The starting design was a 64-residue minibinder that laid its β-strands against a largely β-stranded face of the target, a lactococcin 972 family bacteriocin from Streptomycetaceae. All complexes described here were modelled, and all outcomes are predictions drawn from those models, not measurements.

Target sequence: MAAASLAGISVVGISGTAHAGTTGSVSISVPGCIGHLNLAPNWAYGHLDSYTTTCWLTVFDRNDQTGKVSSQTISYGPGGSGDTGQFYHDSVVHAVAMAISNGSQSNDTAWYH

Starting binder: MKKYLAFLINKDGEIKFAAVEAEDAKAALKKILATQKGIYYLKFYLADDDDDDDELDEEYQFDN

Backbone model:
């Protein structure tokens, strides 16, 4: 039975998580910097590890219904590390992405619902 | 002259990076807009400002 709701029977045990987004951890790097986008079912945050240079990391949140974007940027010099605040995402409306830079080079993730 | 770093999202959803030198944030914005097409969202800030949390972060959204 391919992905169908049964008529007359509510799908028992499917609730609250119908809009849960992608989970996992996505890592990207540029020389001297590593960023991690950490994804929970309905929230995400970025973690920046700066090794040999000053690094910048931005997490973006995009509302695909309204087109509104918000973001937070963090930065650390050599040897520093830390996390952004949390951003909401789900499988339908809000997507998140992350970008990092060492000041001259950059890398970014895909968008994740 | 100051160095500004920018992350932007264009209307195709692509994330791009720019670095420009400018006298101030207004001049930096003008340079970024002149060299990047189809910007939908722009965040830019001073580089090399010793990680000061009150750096001038400038944020713009276009064509909501």
């Amino acid at each position: 039975m391919a992905a169908a709701s049964l008529a007359g029977i509510s799908v028992v045990g499917i609730s609250g998580t119908a809009h849960a987004g992608t989970t996992g951890s996505v890592s990207i790097s540029v020389p001297g910097c590593i960023g991690h986008l950490n994804l929970a079912p309905n929230w995400a945050y970025g973690h920046l590890d700066s090794y040999t240079t000053t690094c910048w990391l931005t997490v973006f949140d995009r509302n695909d219904q309204t087109g509104k974007v918000s973001s937070q940027t963090i930065s650390y010099g050599p040897g520093g590390s830390g996390d952004t605040g949390q951003f909401y995402h789900d499988s339908v409306v809000h997507a998140v992405a992350m970008a990092i830079s060492n000041g001259s080079q950059s890398n970014d993730t895909a968008w994740y619902h | 002259m100051k160095k500004y770093l920018a992350f932007l999202i264009n209307k195709d959803g692509e994330i791009k990076f720019a670095a420009v030198e400018a006298e101030d944030a207004k001049a930096a914005l003008k340079k970024i807009l002149a060299t990047q097409k189809g910007i939908y969202y722009l965040k830019f800030y001073l580089a090399d400002d010793d990680d000061d949390d009150d750096e001038l972060d400038e944020e713009y959204q276009f064509d909501n």

Binder F7, I9, I15 and Y41 surrounded target F60. On one flank, binder L5, Y45 and A47 met target W56; on the other, binder G13 made a backbone hydrogen bond to target W111. Each variant below made replacements in the best binder so far, called the parent.

## Variant 1

In Y41→F + D49→E + Q61→E, Y41 had touched target F60 and V69 and hydrogen-bonded to S71, while Q61 had bonded to the backbone of target G67 and V69. D49 had no lasting contact. The predicted effect was negative. F41 lacked the hydroxyl for its bond and E61 only grazed the target, so lost hydrogen bonds were a likely cost.

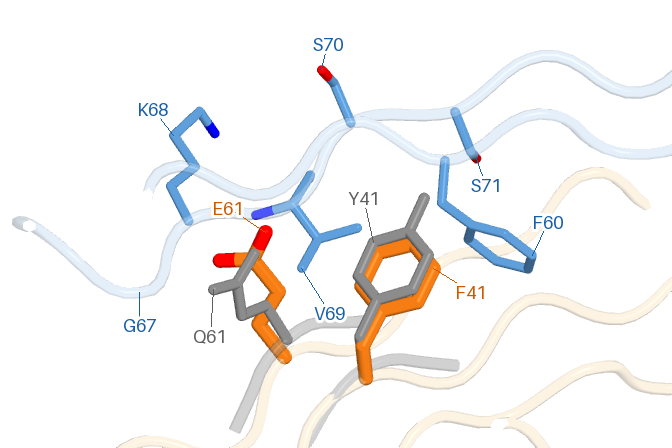
Y41→F and Q61→E near target F60, G67, V69 and S71, with old side chains gray, new ones orange and target residues blue. These views use one predicted model apiece and draw its polar contacts as dashes; some don't hold up in repeat predictions, and the text doesn't count them.

## Variant 2

L5→E + A47→M changed two neighbours of target W56, with L5 also touching target G103. The modelled interaction stayed about as strong. Both new residues touched W56, E5 bonded to target S101 and M47 reached G103, suggesting that this flank tolerated varied chemistry.

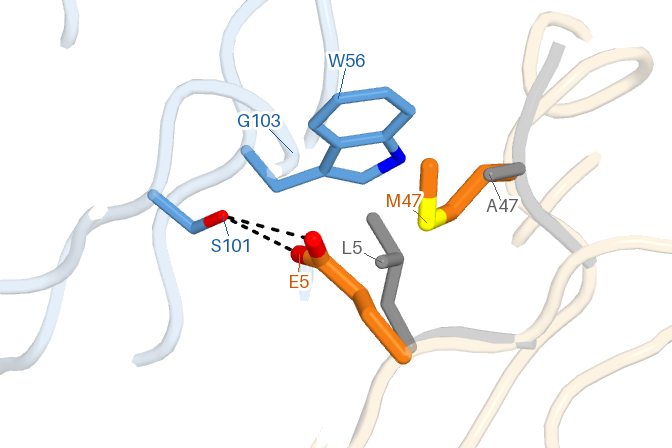
L5→E and A47→M beside target W56, S101 and G103.

## Variant 3

Before F17→L + Y40→N, F17 had covered target S101, G103, S104 and S106, and Y40 had lain against target G67 and V69. The variant was a much poorer predicted binder. L17 reached only S106, while N40 kept a hydrogen bond to the G67 backbone but lost the packing. The smaller side chains probably covered too little surface.

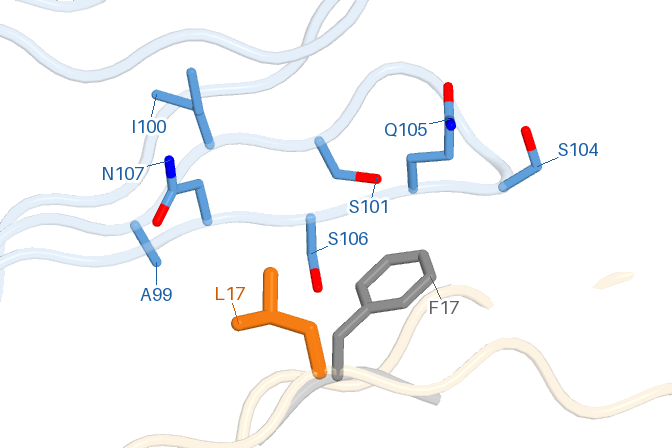
F17→L near target S101, S104 and S106.

## Variant 4

F7→W + K43→I enlarged the ring lying on target T58, F60 and A99 to S101, and removed a lysine bonded to target S71 and T73. Predicted binding was essentially unchanged. W7 gained target S106 but left T58 and S101, and I43 made only glancing contact. Gains and losses may have cancelled.

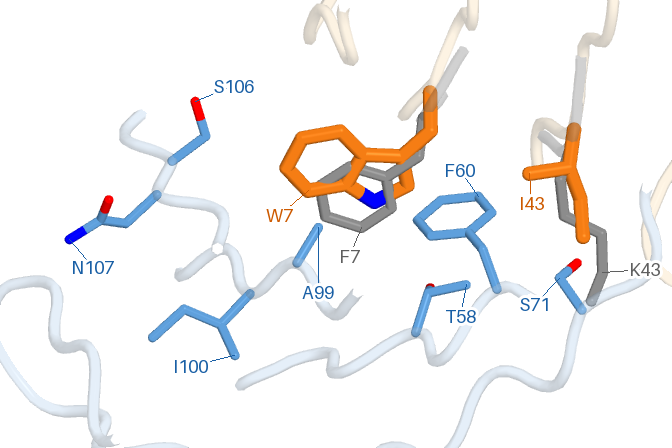
F7→W and K43→I with target T58, F60, S71, A99 and S106.

## Variant 5

F7→R + I15→V altered two residues flanking target F60; I15 also touched target D108 and W111. The predicted effect was strongly negative, and the binder could not be placed reliably. Putting a charge on this largely nonpolar patch while shortening its neighbour plausibly disrupted the central packing.

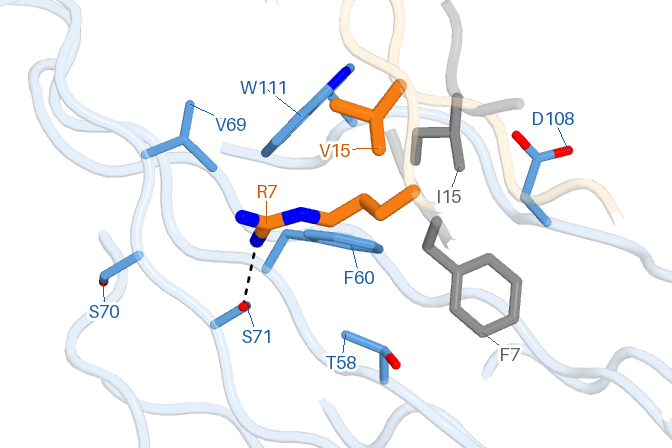
F7→R and I15→V near target T58, F60, D108 and W111.

## Variant 6

F7→M + F17→Y + D51→W replaced the phenylalanines on either side of target S101, plus a loop aspartate without contacts. The modelled interaction became far weaker, with no trustworthy arrangement of the complex. Losing the flat ring at position 7 may have mattered, but the three effects could not be separated.

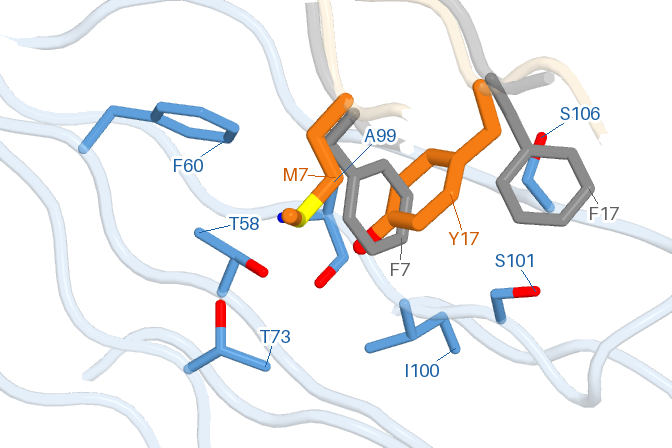
F7→M and F17→Y near target F60, A99, S101 and S106.

## Variant 7

K3→R + F7→W + D52→S changed a lysine bonded to the target G103 backbone, the ring beside target T58 and F60, and a noncontacting aspartate. This variant was predicted to bind more tightly and became the parent.

R3 kept the backbone bond. W7 retained the old ring's contacts, added target S106 and hydrogen-bonded to T58, as an indole NH can and a phenyl ring cannot. That may have helped, although W7 had brought no net gain in variant 4.

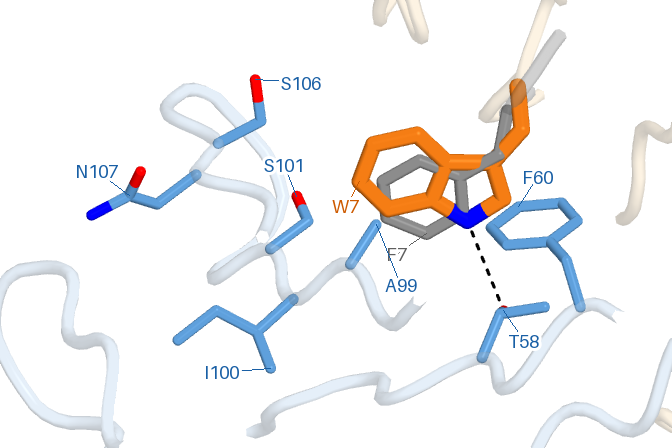
F7→W among target T58, F60, A99, S101 and S106.

## Variant 8

I9→A + K43→L removed an isoleucine nestled against target F60, V69 and W111, and the lysine bonded to target S71 and T73. The result was a far poorer predicted binder. A9 lost touch with the target and L43 only brushed it. Since losing the lysine had been tolerated in variant 4, the emptied hydrophobic site was the likelier cause.

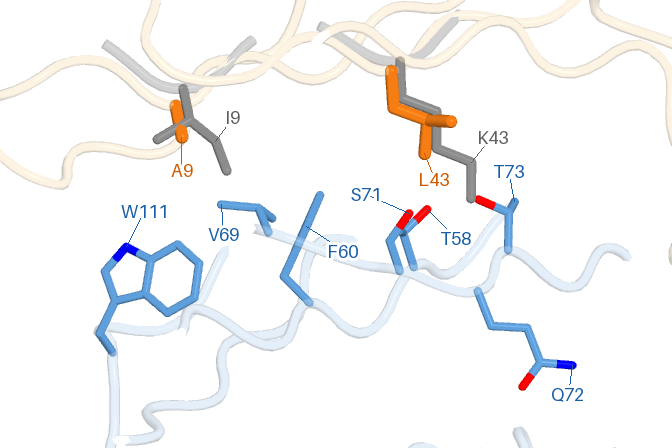
I9→A and K43→L with target F60, V69, S71, T73 and W111.

## Variant 9

L5→F + I15→Y + Y41→G changed a contact with target W56 and two with target F60. Predicted binding weakened sharply, and the model found no dependable placement. Tyrosine may have crowded the space between target F60 and W111, while glycine removed a ring and could have loosened the binder's strand.

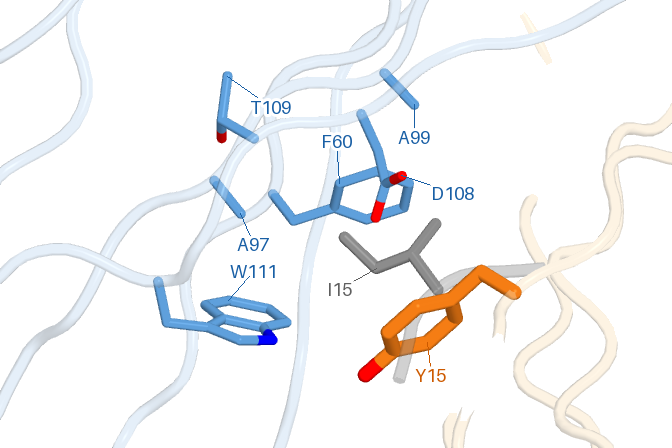
I15→Y near target F60, D108 and W111.

## Variant 10

I9→F alone enlarged the side chain meeting target F60, V69 and W111. The modelled interaction got weaker. F9 reached the same partners, but binder Y40 lost target V69 and binder F17 lost target G103. The site seemed to suit a compact, branched shape better than a ring.

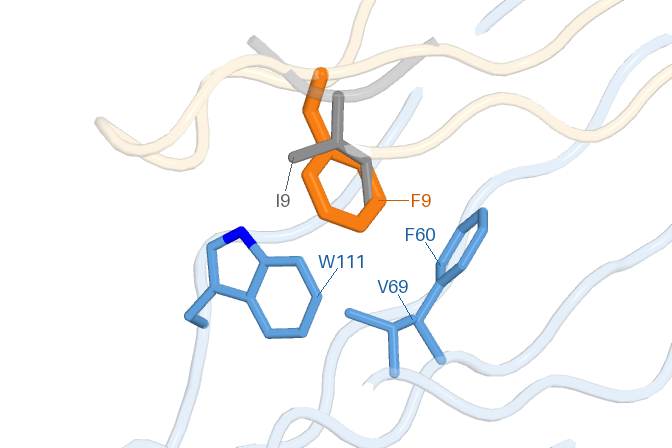
I9→F against target F60, V69 and W111.

## Variant 11

W7→F + D54→I undid the tryptophan bonded to target T58 and replaced an aspartate without contacts. The predicted effect was neutral. F7 lost that bond and target S106, and binder K43 lost its hydrogen bonds. Either both rings served similarly, or I54 offset a loss.

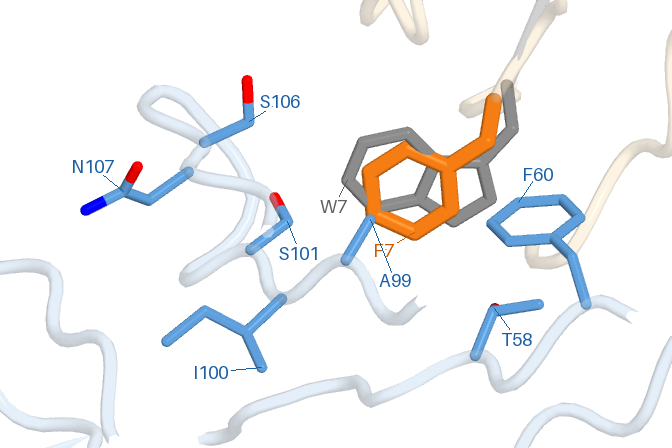
W7→F beside target T58, F60 and S106.

## Variant 12

In K43→L + Q61→W, the lysine had bonded to target S71 and T73, and the glutamine to the target V69 backbone. The variant was predicted to bind about as well as the parent. L43 settled against target T58, W61 kept a bond to V69, and binder E59 picked up S71, perhaps compensating for the lysine.

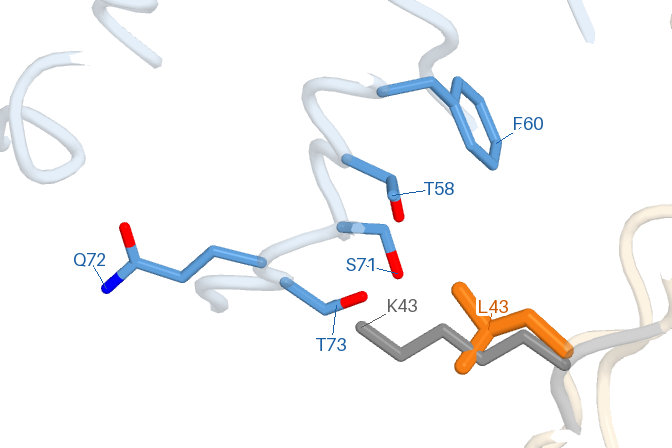
K43→L near target T58, S71 and T73.

## Variant 13

I15→P + F17→E changed binder strand 2, where I15 had met target F60, D108 and W111, and F17 the serine-rich stretch from target S101 to S106. The predicted effect was severely negative, leaving the binding mode uncertain. Proline lacks a backbone NH and may have distorted the strand, while glutamate offered charge in place of a flat surface.

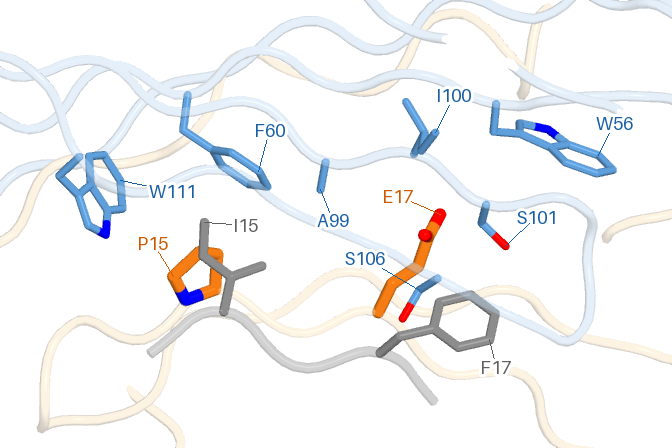
I15→P and F17→E, laid onto the parent's pose, near target F60, S101, S106 and W111.

## Variant 14

L46→F replaced a strand 3 leucine that only skimmed target W56. The variant was a better predicted binder and was carried forward. F46 rested against W56, and binder Y45 gained packing and a hydrogen bond with target S101, though binder L5, F17 and Y40 each lost a contact. The larger aromatic face probably suited the target's indole.

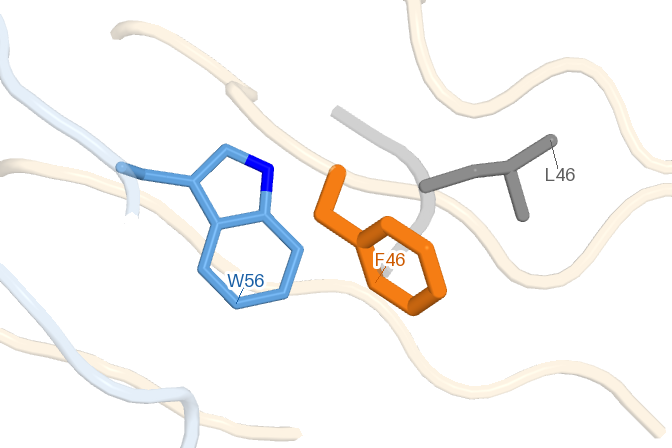
L46→F beside target W56.

## Variant 15

D53→G + D54→I replaced two strand 4 aspartates, neither in sustained contact with the target. The modelled interaction grew stronger, making this the new parent. The new residues made no contacts either, but binder E55 gained a hydrogen bond to target S75, and binder K43 one to target T73. Less charge crowding in this acidic stretch may have let it sit better.

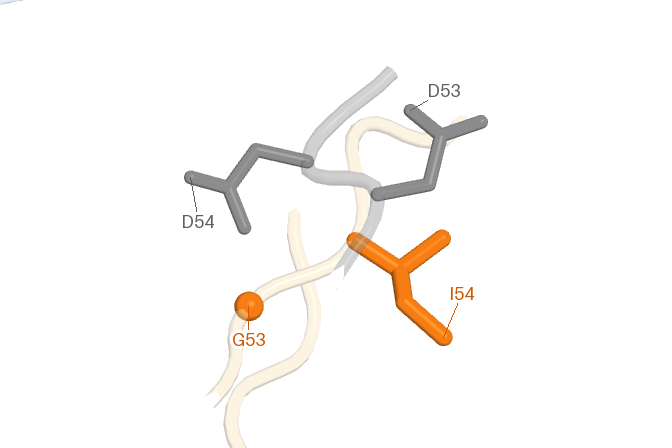
D53→G and D54→I, with no target residue close enough to draw.

## Variant 16

I9→Y + Y40→F changed two residues touching target V69, with I9 also meeting target F60 and W111. The variant was predicted to bind much more weakly. Y9 missed W111 and F40 lost contact altogether. As in variant 10, a ring seemed to fit poorly at position 9, though the lost hydroxyl at 40 may have contributed.

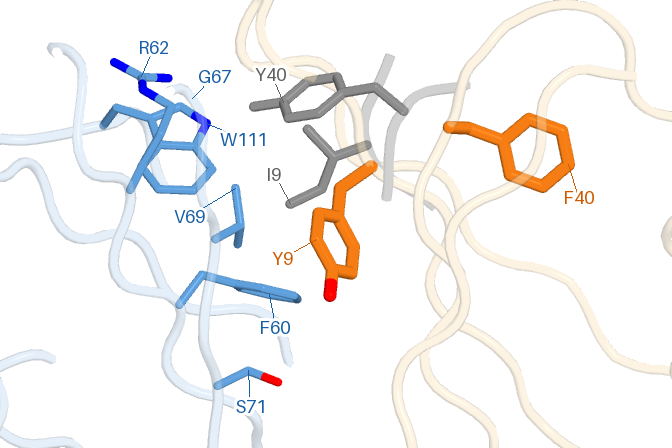
I9→Y and Y40→F near target F60, V69 and W111.

## Variant 17

E55→I removed a glutamate hydrogen-bonded to target W56 and S75. The predicted effect was negative. I55 made no lasting contact, presumably because a hydrocarbon side chain could not stand in for the carboxylate as an acceptor.

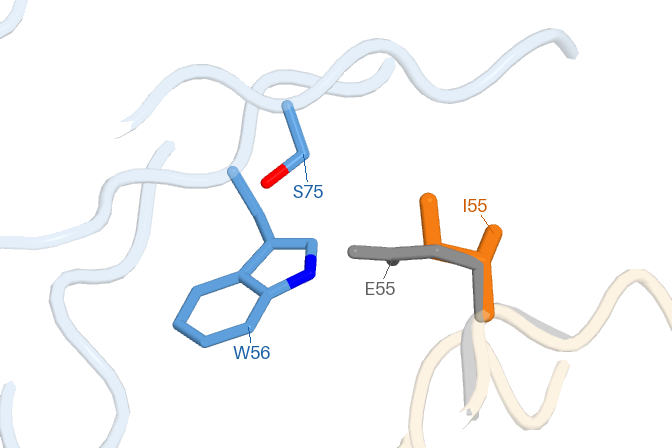
E55→I near target W56 and S75.

## Variant 18

Q36→N + D51→T + D57→V changed three loop residues without regular target contacts. This was a much poorer predicted binder. The new residues also stayed clear, while binder Y45 lost target W56 and its bond to S101, and binder K43 its bond to target T73. Other contacts were gained, so the size of the drop was not readily explained.

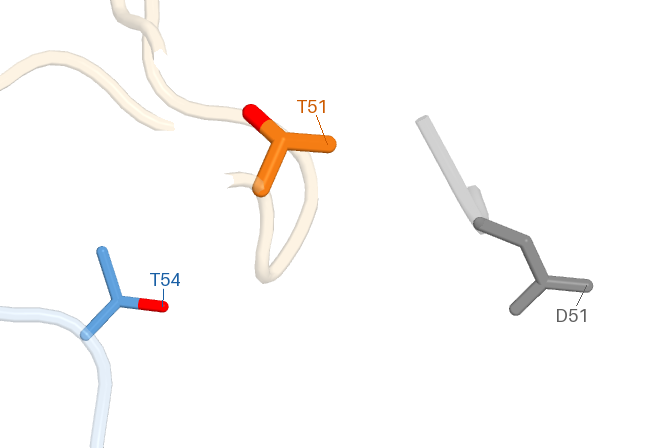
D51→T near target T54, with the parent laid onto the variant's pose.

## Variant 19

D48→A + D51→T + L56→P also replaced residues that made no persistent contact. The modelled interaction weakened, and the parent was retained. The new residues stayed off the target, but the bonds from binder E55 to target S75 and binder K43 to target T73 disappeared. Proline directly after E55 may have reshaped that segment.

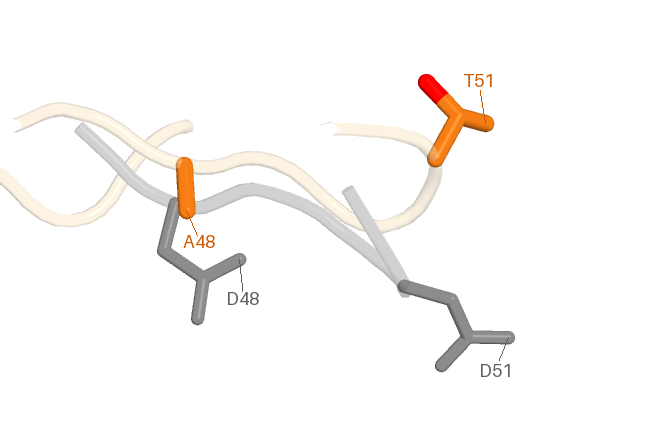
D48→A and D51→T, with no target residue near enough to show.

## The resulting design

Variant 15 was the best overall, carrying K3→R + F7→W + L46→F + D52→S + D53→G + D54→I. It was a far better predicted binder than the start, with a confidently modelled interface.

Final binder: MKRYLAWLINKDGEIKFAAVEAEDAKAALKKILATQKGIYYLKFYFADDDDSGIELDEEYQFDN

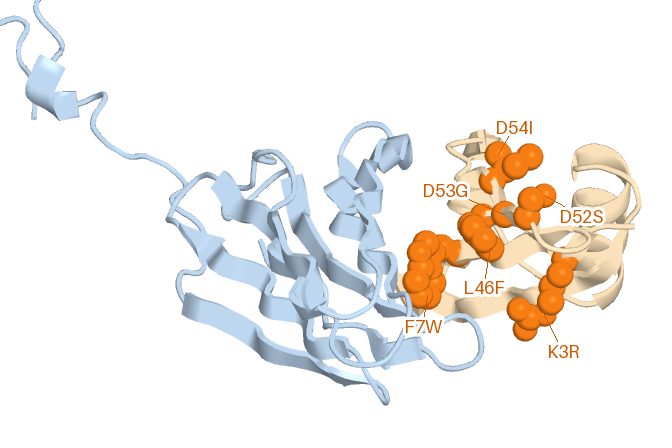
The final complex, with the target pale blue, the binder pale orange and side chains differing from the start as orange spheres.

## What the predictions favored

The predictions favored nonpolar packing around target F60: tryptophan or phenylalanine at binder position 7, isoleucine at 9 and 15, and tyrosine at 41, whose hydroxyl also reached target S71. On the flanks, they favored binder F17 over the target's serines, Y40 against target V69, and Y45 and F46 against target W56, with E55 accepting hydrogen bonds from target W56 and S75. Binder positions 5, 43, 47 and 61 appeared more tolerant.

Variants fared poorly with alanine or a ring at binder position 9, arginine or methionine at 7, or any tested replacement at 15, 17, 40 or 41, although most of these came in combination. Removing the aspartates at 52 to 54 accompanied predicted gains, but this was no general rule for acidic residues: the predictions favored keeping E55 and leaving the loop around D51 and D57 alone.